# Tuning a minibinder against YdcL

The surface of YdcL covered by this minibinder is largely helical, with acidic side chains beside a patch of methionine and threonines, and loops at the edges. YdcL is an uncharacterized lipoprotein from Escherichia coli O157:H7, and the 87-residue binder faced it with four strands.

Target sequence: CASKITQPDKYSGFLNNYSDLKETTSATGKPVLRWVDPSFDQSKYDSIVWNPITYYPVPKPSTQVGQKVLDKILNYTNTEMKEAIAQRKPLVTTAGPRSLIFRGAITGVDTSKEGLQFYEVVPVALVVAGTQMATGHRTMDTRLYFEGELIDAATNKPVIKVVRQGEGKDLNNESTPMAFENIKQVIDDMATDATMFDVNKK

Starting binder: SIDDIKRRVRYRVRDAMRRRLRRHAFFIDEDGRVLYVRLRRDDDDPDIVTVRFAYRSENGRRFRRYIVRDSEVEDVLEEMLDIIENN

In silico complex, binder last:
């Protein structure tokens, strides 16, 4: 079965250290990997320095995941995440002694084949199954990967890390270009989760 | 109080609808209750409204997403208030 939790071979290297991550459930009900410094106290901070989210690594567009959709994904992610995080603390451009610094990256936008559908389990057994196999009726999962952290501006050490992925709407087949609408909900969920982040959960 | 939170939610949602805002969101963190509401009108058909509601209290968490016509947002509001009241 496909894992809903980012596996170590999918860690991008955007964060310095992944070994302290623990699985938890987000506000929108998604499994995510998270670390919160045990001494973290959000009342110690009065602002967040916003750094724009980037792609890390730099993506190589494909026929199915093209540059236009990648640009729209990045722009939308920045818009929604910036708005979400601003609900929690004022955003600033210059760190003060009581600032957190946000860093985040979209670390993958991928498609992959779903397992065989009910009609695809026996390629020569049933006419319906054979017809579906002949038409190439294999849906493609869509997936977005994200890594982020908050850093204490005074100590320059991370205090919160998140590693997550989300599944979007399936594509009909290997030839269908991904549209922004396929992945939009993943980004919306991520932004809701950022706003609703529960600092008491480890 | 619960009644104060409900009044603020009702006011904020109704004000956004009255003003026909295309984008509106608010966050309340009071009395052990944390909630977030986001309203968005569809880019192509502004009569379609997506509402995202996330709520957390000592009794757990709830998350709802609604895609409704403008005229149905009042029904969504009443459901959100019911969730706040009962959780």
């Amino acid at each position: 079965c496909a894992s809903k939790i980012t596996q170590p071979d999918k860690y991008s290297g955007f964060l310095n250290n992944y070994s302290d991550l623990k699985e938890t459930t987000s506000a929108t009900g998604k499994p995510v990997l998270r670390w919160v410094d045990p001494s973290f106290d959000q009342s110690k901070y009065d602002s967040i320095v916003w750094n724009p989210i980037t792609y890390y690594p730099v993506p190589k567009p494909s026929t199915q995941v093209g540059q236009k959709v990648l640009d729209k994904i990045l722009n939308y992610t920045n818009t929604e995440m910036k708005e979400a995080i601003a609900q929690r603390k004022p955003l600033v451009t210059t760190a003060g002694p009581r600032s957190l610094i946000f860093r985040g990256a979209i670390t993958g936008v991928d498609t992959s084949k779903e397992g065989l559908q009910f009609y695809e389990v026996v390629p020569v057994a049933l006419v319906v199954a054979g017809t579906q196999m002949a038409t190439g009726h294999r849906t493609m999962d869509t997936r977005l990967y994200f890594e982020g952290e908050l850093i204490d501006a005074a100590t320059n050490k991370p205090v919160i890390k998140v590693v997550r992925q989300g599944e979007g709407k399936d594509l009909n087949n290997e030839s269908t270009p991904m549209a922004f609408e396929n992945i939009k909900q993943v980004i919306d969920d991520m932004a809701t989760d950022a706003t609703m982040f529960d600092v008491n959960k480890k | 109080s619960i009644d104060d939170i409900k009044r603020r939610v009702r006011y904020r949602v109704r004000d956004a609808m009255r003003r026909r805002l295309r984008r509106h969101a608010f966050f309340i963190d009071e009395d052990g209750r944390v909630l977030y509401v986001r309203l968005r009108r569809d880019d192509d058909d502004p009569d379609i409204v997506t509402v995202r509601f996330a709520y957390r209290s000592e009794n757990g968490r709830r998350f709802r997403r609604y895609i409704v016509r403008d005229s149905e947002v009042e029904d969504v509001l009443e459901e959100m208030l019911d969730i706040i009241e009962n959780n």

Every structure and effect described here came from a computational prediction of the complex, and none was measured. Each variant was built on the parent sequence, meaning the best binder so far, and compared with it.

## 1. R38K

R38K, on strand 2, was predicted to be harmful. The arginine had formed salt bridges with target E80 and D188. The shorter lysine paired with E80 and E83 instead, while binder R40 lost its own bridge to E83. That rearrangement may have been the cost in this background.

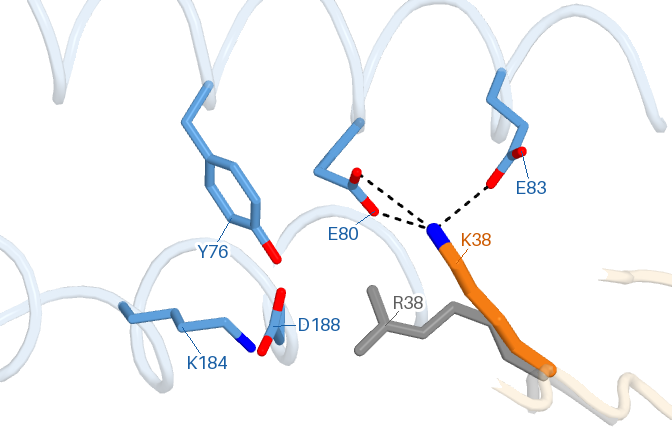
R38K, with the old side chain in gray, the new one in orange, and target residues including E80, E83 and D188 in blue. Throughout, dashed lines are the polar contacts of just the one model drawn; the discussion ignores those that don't recur across predictions.

## 2. V34I, R56F and R65N

Together, V34I, R56F and R65N underperformed in silico. I34 still rested against target M196. F56 reached target V199 and K202 but gave up arginine's salt bridge to D198 and hydrogen bond to the M196 backbone, while N65 lost hold of target Q185. The missing polar contacts are a plausible cause, though no single mutation can be blamed.

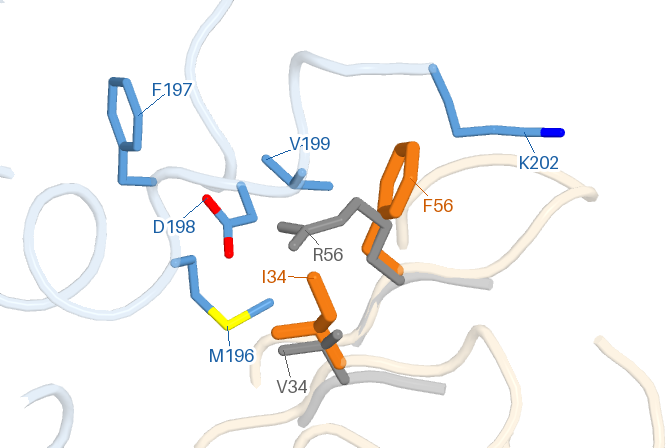
R56F and V34I beside target M196, D198, V199 and K202.

## 3. Y36F, R61E and R65Q

The variant with Y36F, R61E and R65Q was predicted to bind far worse. In the parent sequence, Y36 lay against target Q87, T192, T195 and M196, R61 met target residues 25 to 27, and R65 bonded to target Q185. The new binder could not be placed reliably, so its contacts offer no explanation.

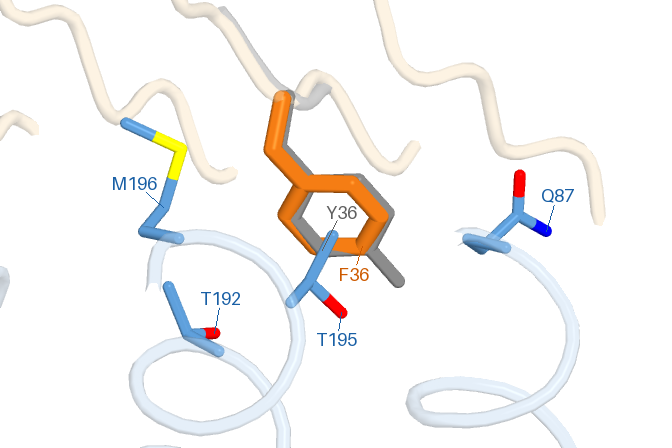
Y36F among target Q87, T192, T195 and M196.

## 4. D29E and R65Q

D29E with R65Q was expected to help, and this variant became the parent sequence. On strand 1, the longer E29 grazed target Q42, where aspartate had made no lasting contact. On strand 4, Q65 kept the hydrogen bond to target Q185 without arginine's packing. These small changes do not clearly explain the gain.

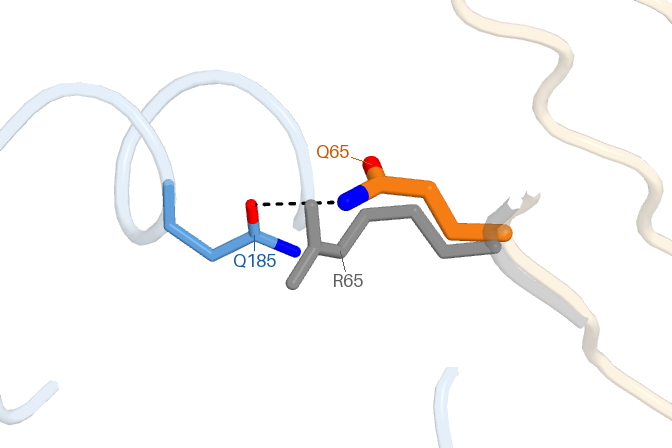
R65Q next to target Q185.

## 5. R61D

R61D, on strand 4, was predicted to be harmless but no help, and was not kept. Arginine had leaned on target T25 and A27 and bonded to the S26 backbone, whereas aspartate only brushed S26 and A27. Binder R56 also lost its contacts with target D198.

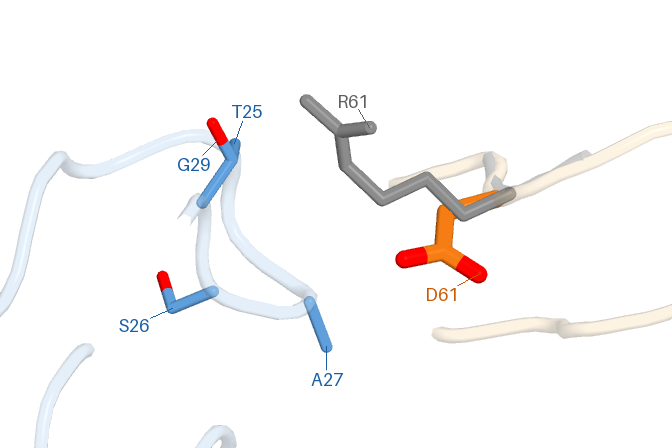
R61D near target T25, S26 and A27.

## 6. A54E, R56H and Q65T

Combining A54E, R56H and Q65T was expected to hurt badly, and left the binder's position uncertain. On strand 3, A54 had sat against target M196 and R56 had bonded to its backbone, while binder Q65 had bonded to target Q185. A charged glutamate may fit poorly against a nonpolar methionine, but that mutation was not isolated.

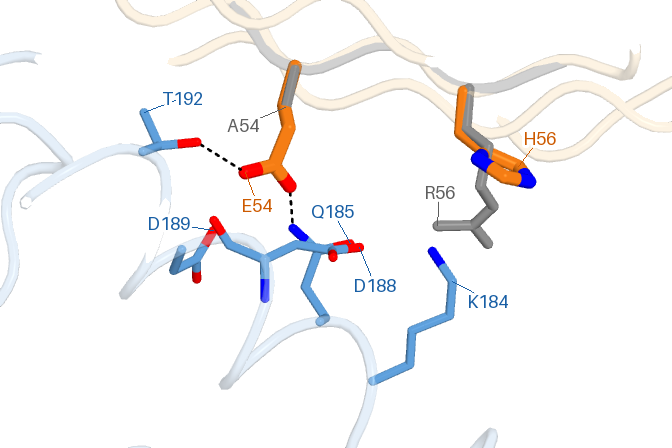
A54E and R56H, with the old binder laid onto the new pose, near target Q185, D188, D189 and T192.

## 7. F27Y, V34A and R38K

F27Y, V34A and R38K jointly outperformed the parent sequence in silico, and all three were carried forward. Y27 kept the ring's contacts with target R88 and T195 and traded Q87 for M196, which the smaller A34 now only skimmed. K38 again bridged target E80 and E83. Since R38K alone had underperformed, its effect probably depended on the surrounding sequence or was outweighed by its companions.

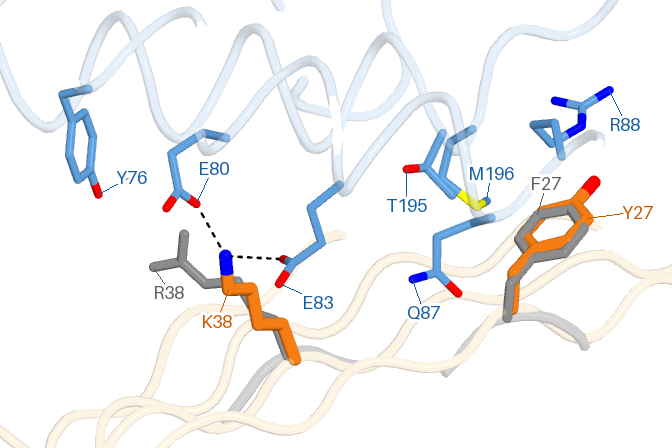
F27Y and R38K with target E80, E83, R88, T195 and M196.

## 8. Y36H and F63L

Y36H plus F63L was predicted to be very harmful. H36 still met target T195 and M196 but lost Q87 and T192. L63 kept target T28 but also let go of T192, and binder Q65 lost its bond to target Q185. The smaller side chains probably left the helix around T192 poorly covered.

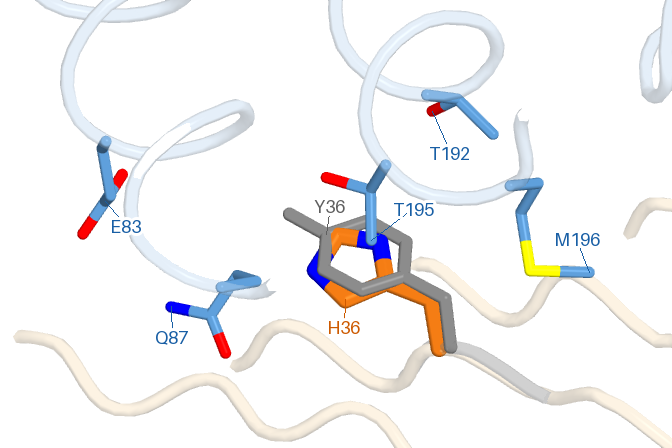
Y36H facing target Q87, T192, T195 and M196.

## 9. R61D

Made on the updated parent sequence, R61D gave a binder predicted to bind slightly better, and was kept. Aspartate again replaced arginine's packing and backbone bond with faint contact at target S26 and A27. This time binder R56 held on to target D198, which may account for the small difference from variant 5.

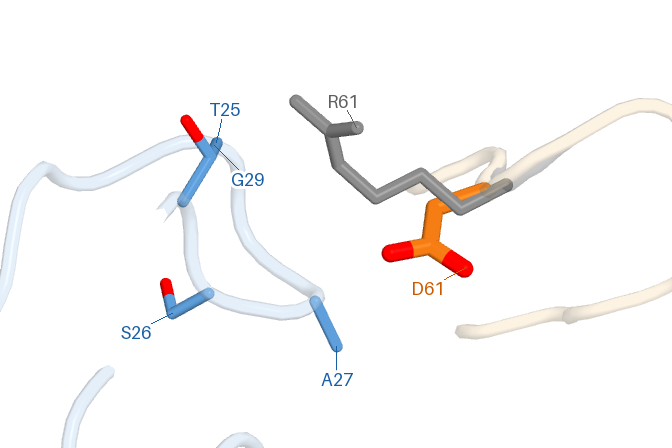
R61D alongside target T25, S26 and A27.

## 10. Y27Q, R52S and R56H

The trio of Y27Q, R52S and R56H underperformed severely in silico, with no dependable placement on the target. It removed the ring lying on target R88, T195 and M196, along with the strand 3 arginines that bridged target D189 and D198. Losing several anchors at once may have been too much.

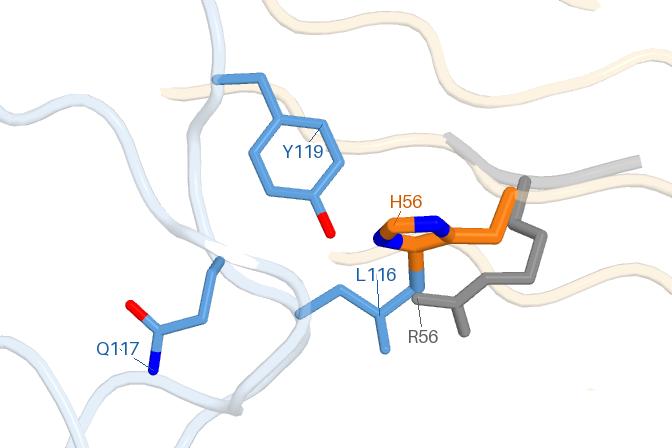
R56H, with the old binder laid onto the new pose, near target L116, Q117 and Y119.

## 11. Y27F, Y36F and R64F

Y27F, Y36F and R64F were predicted to be neutral as a set, leaving the parent sequence unchanged. F27 and F36 touched the same target residues as the tyrosines had, suggesting that the rings mattered more than their hydroxyls. Binder position 64 had no lasting target contact with either side chain.

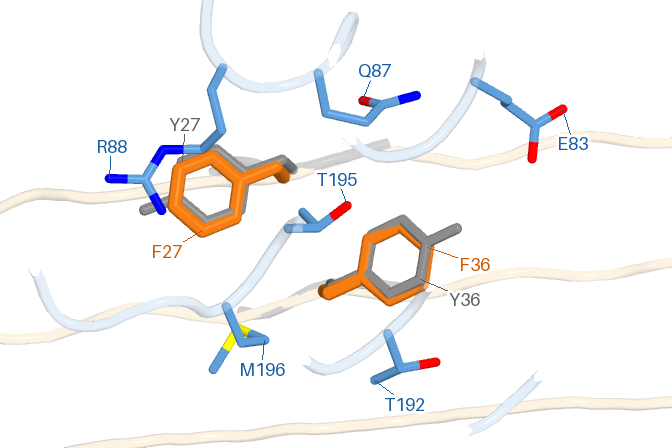
Y36F and Y27F against target Q87, R88, T192, T195 and M196.

## 12. R52L and F63K

With R52L and F63K, the design was predicted to bind worse. R52 had bridged target D189 and hydrogen-bonded to T192 and the D188 backbone, while leucine merely rested on T192. K63 picked up a bridge to target D189 but lost the ring's contact with T192. Relocating the positive charge apparently could not replace the original arrangement.

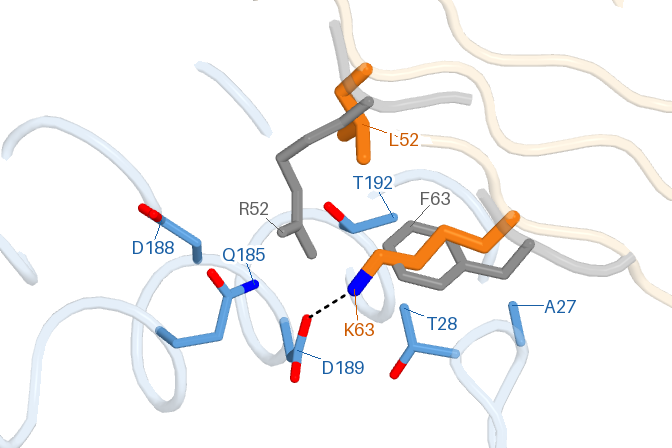
R52L and F63K around target T28, D188, D189 and T192.

## 13. L35Y

L35Y was expected neither to help nor to hurt, and was not adopted. Both side chains made only glancing contact with target M196. Neighbors along a strand tend to point opposite ways, so position 35 probably faced away from the surface that binder Y36 covered.

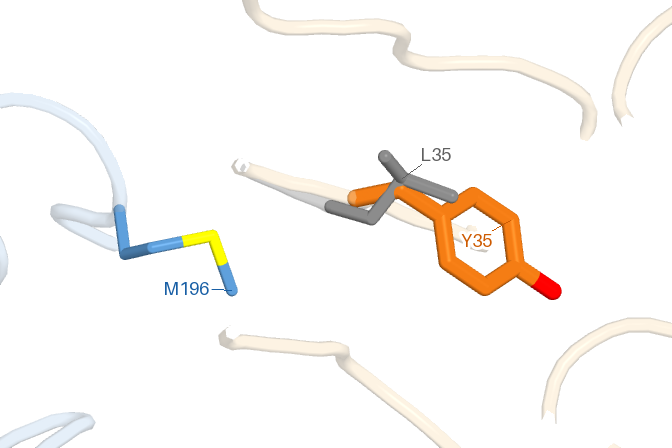
L35Y near target M196.

## 14. Y27F and R40E

Pairing Y27F with R40E made little difference in silico, and the parent sequence stayed. F27 kept tyrosine's partners and added target Q87. On strand 2, R40 had engaged target Y76 and E80 while sitting near the positive K184. E40 bridged K184 but approached the negative target D188, so each charge seemed to bring both attraction and repulsion.

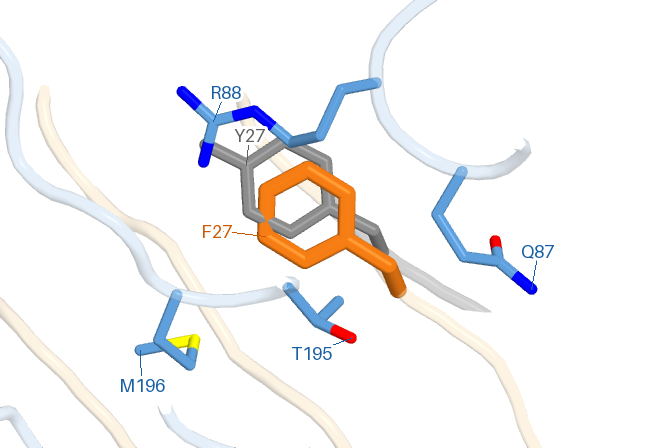
Y27F with target Q87, R88, T195 and M196.

## The final design and what YdcL wants

The best design was variant 9, which carried F27Y, D29E, V34A, R38K, R61D and R65Q. It was predicted to bind far better than the start, with a confidently modelled interface.

Final binder: SIDDIKRRVRYRVRDAMRRRLRRHAFYIEEDGRALYVKLRRDDDDPDIVTVRFAYRSENGDRFRQYIVRDSEVEDVLEEMLDIIENN

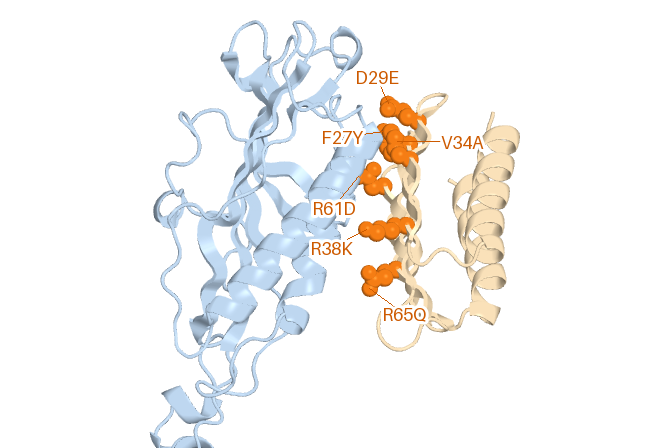
The final complex, with the target in pale blue, the binder in pale orange and side chains that differ from the start as orange spheres.

The predictions favored aromatic rings at binder positions 27, 36 and 63, together covering target T192, T195 and M196, with a small alanine at 54. Either tyrosine or phenylalanine served at 27 and 36. Around this patch, they favored positive side chains facing acids: binder R23 and K38 toward target E80 and E83, R52 toward target D189, and R56 toward target D198. Glutamine at 65 sufficed for the bond to target Q185, while binder positions 35, 40, 61 and 64 tolerated the changes tried.

The changes to avoid, with the caution that they were tested in combinations, were smaller side chains at 36 and 63, an acid at 54, and loss of the ring at 27 or the arginines at 52 and 56.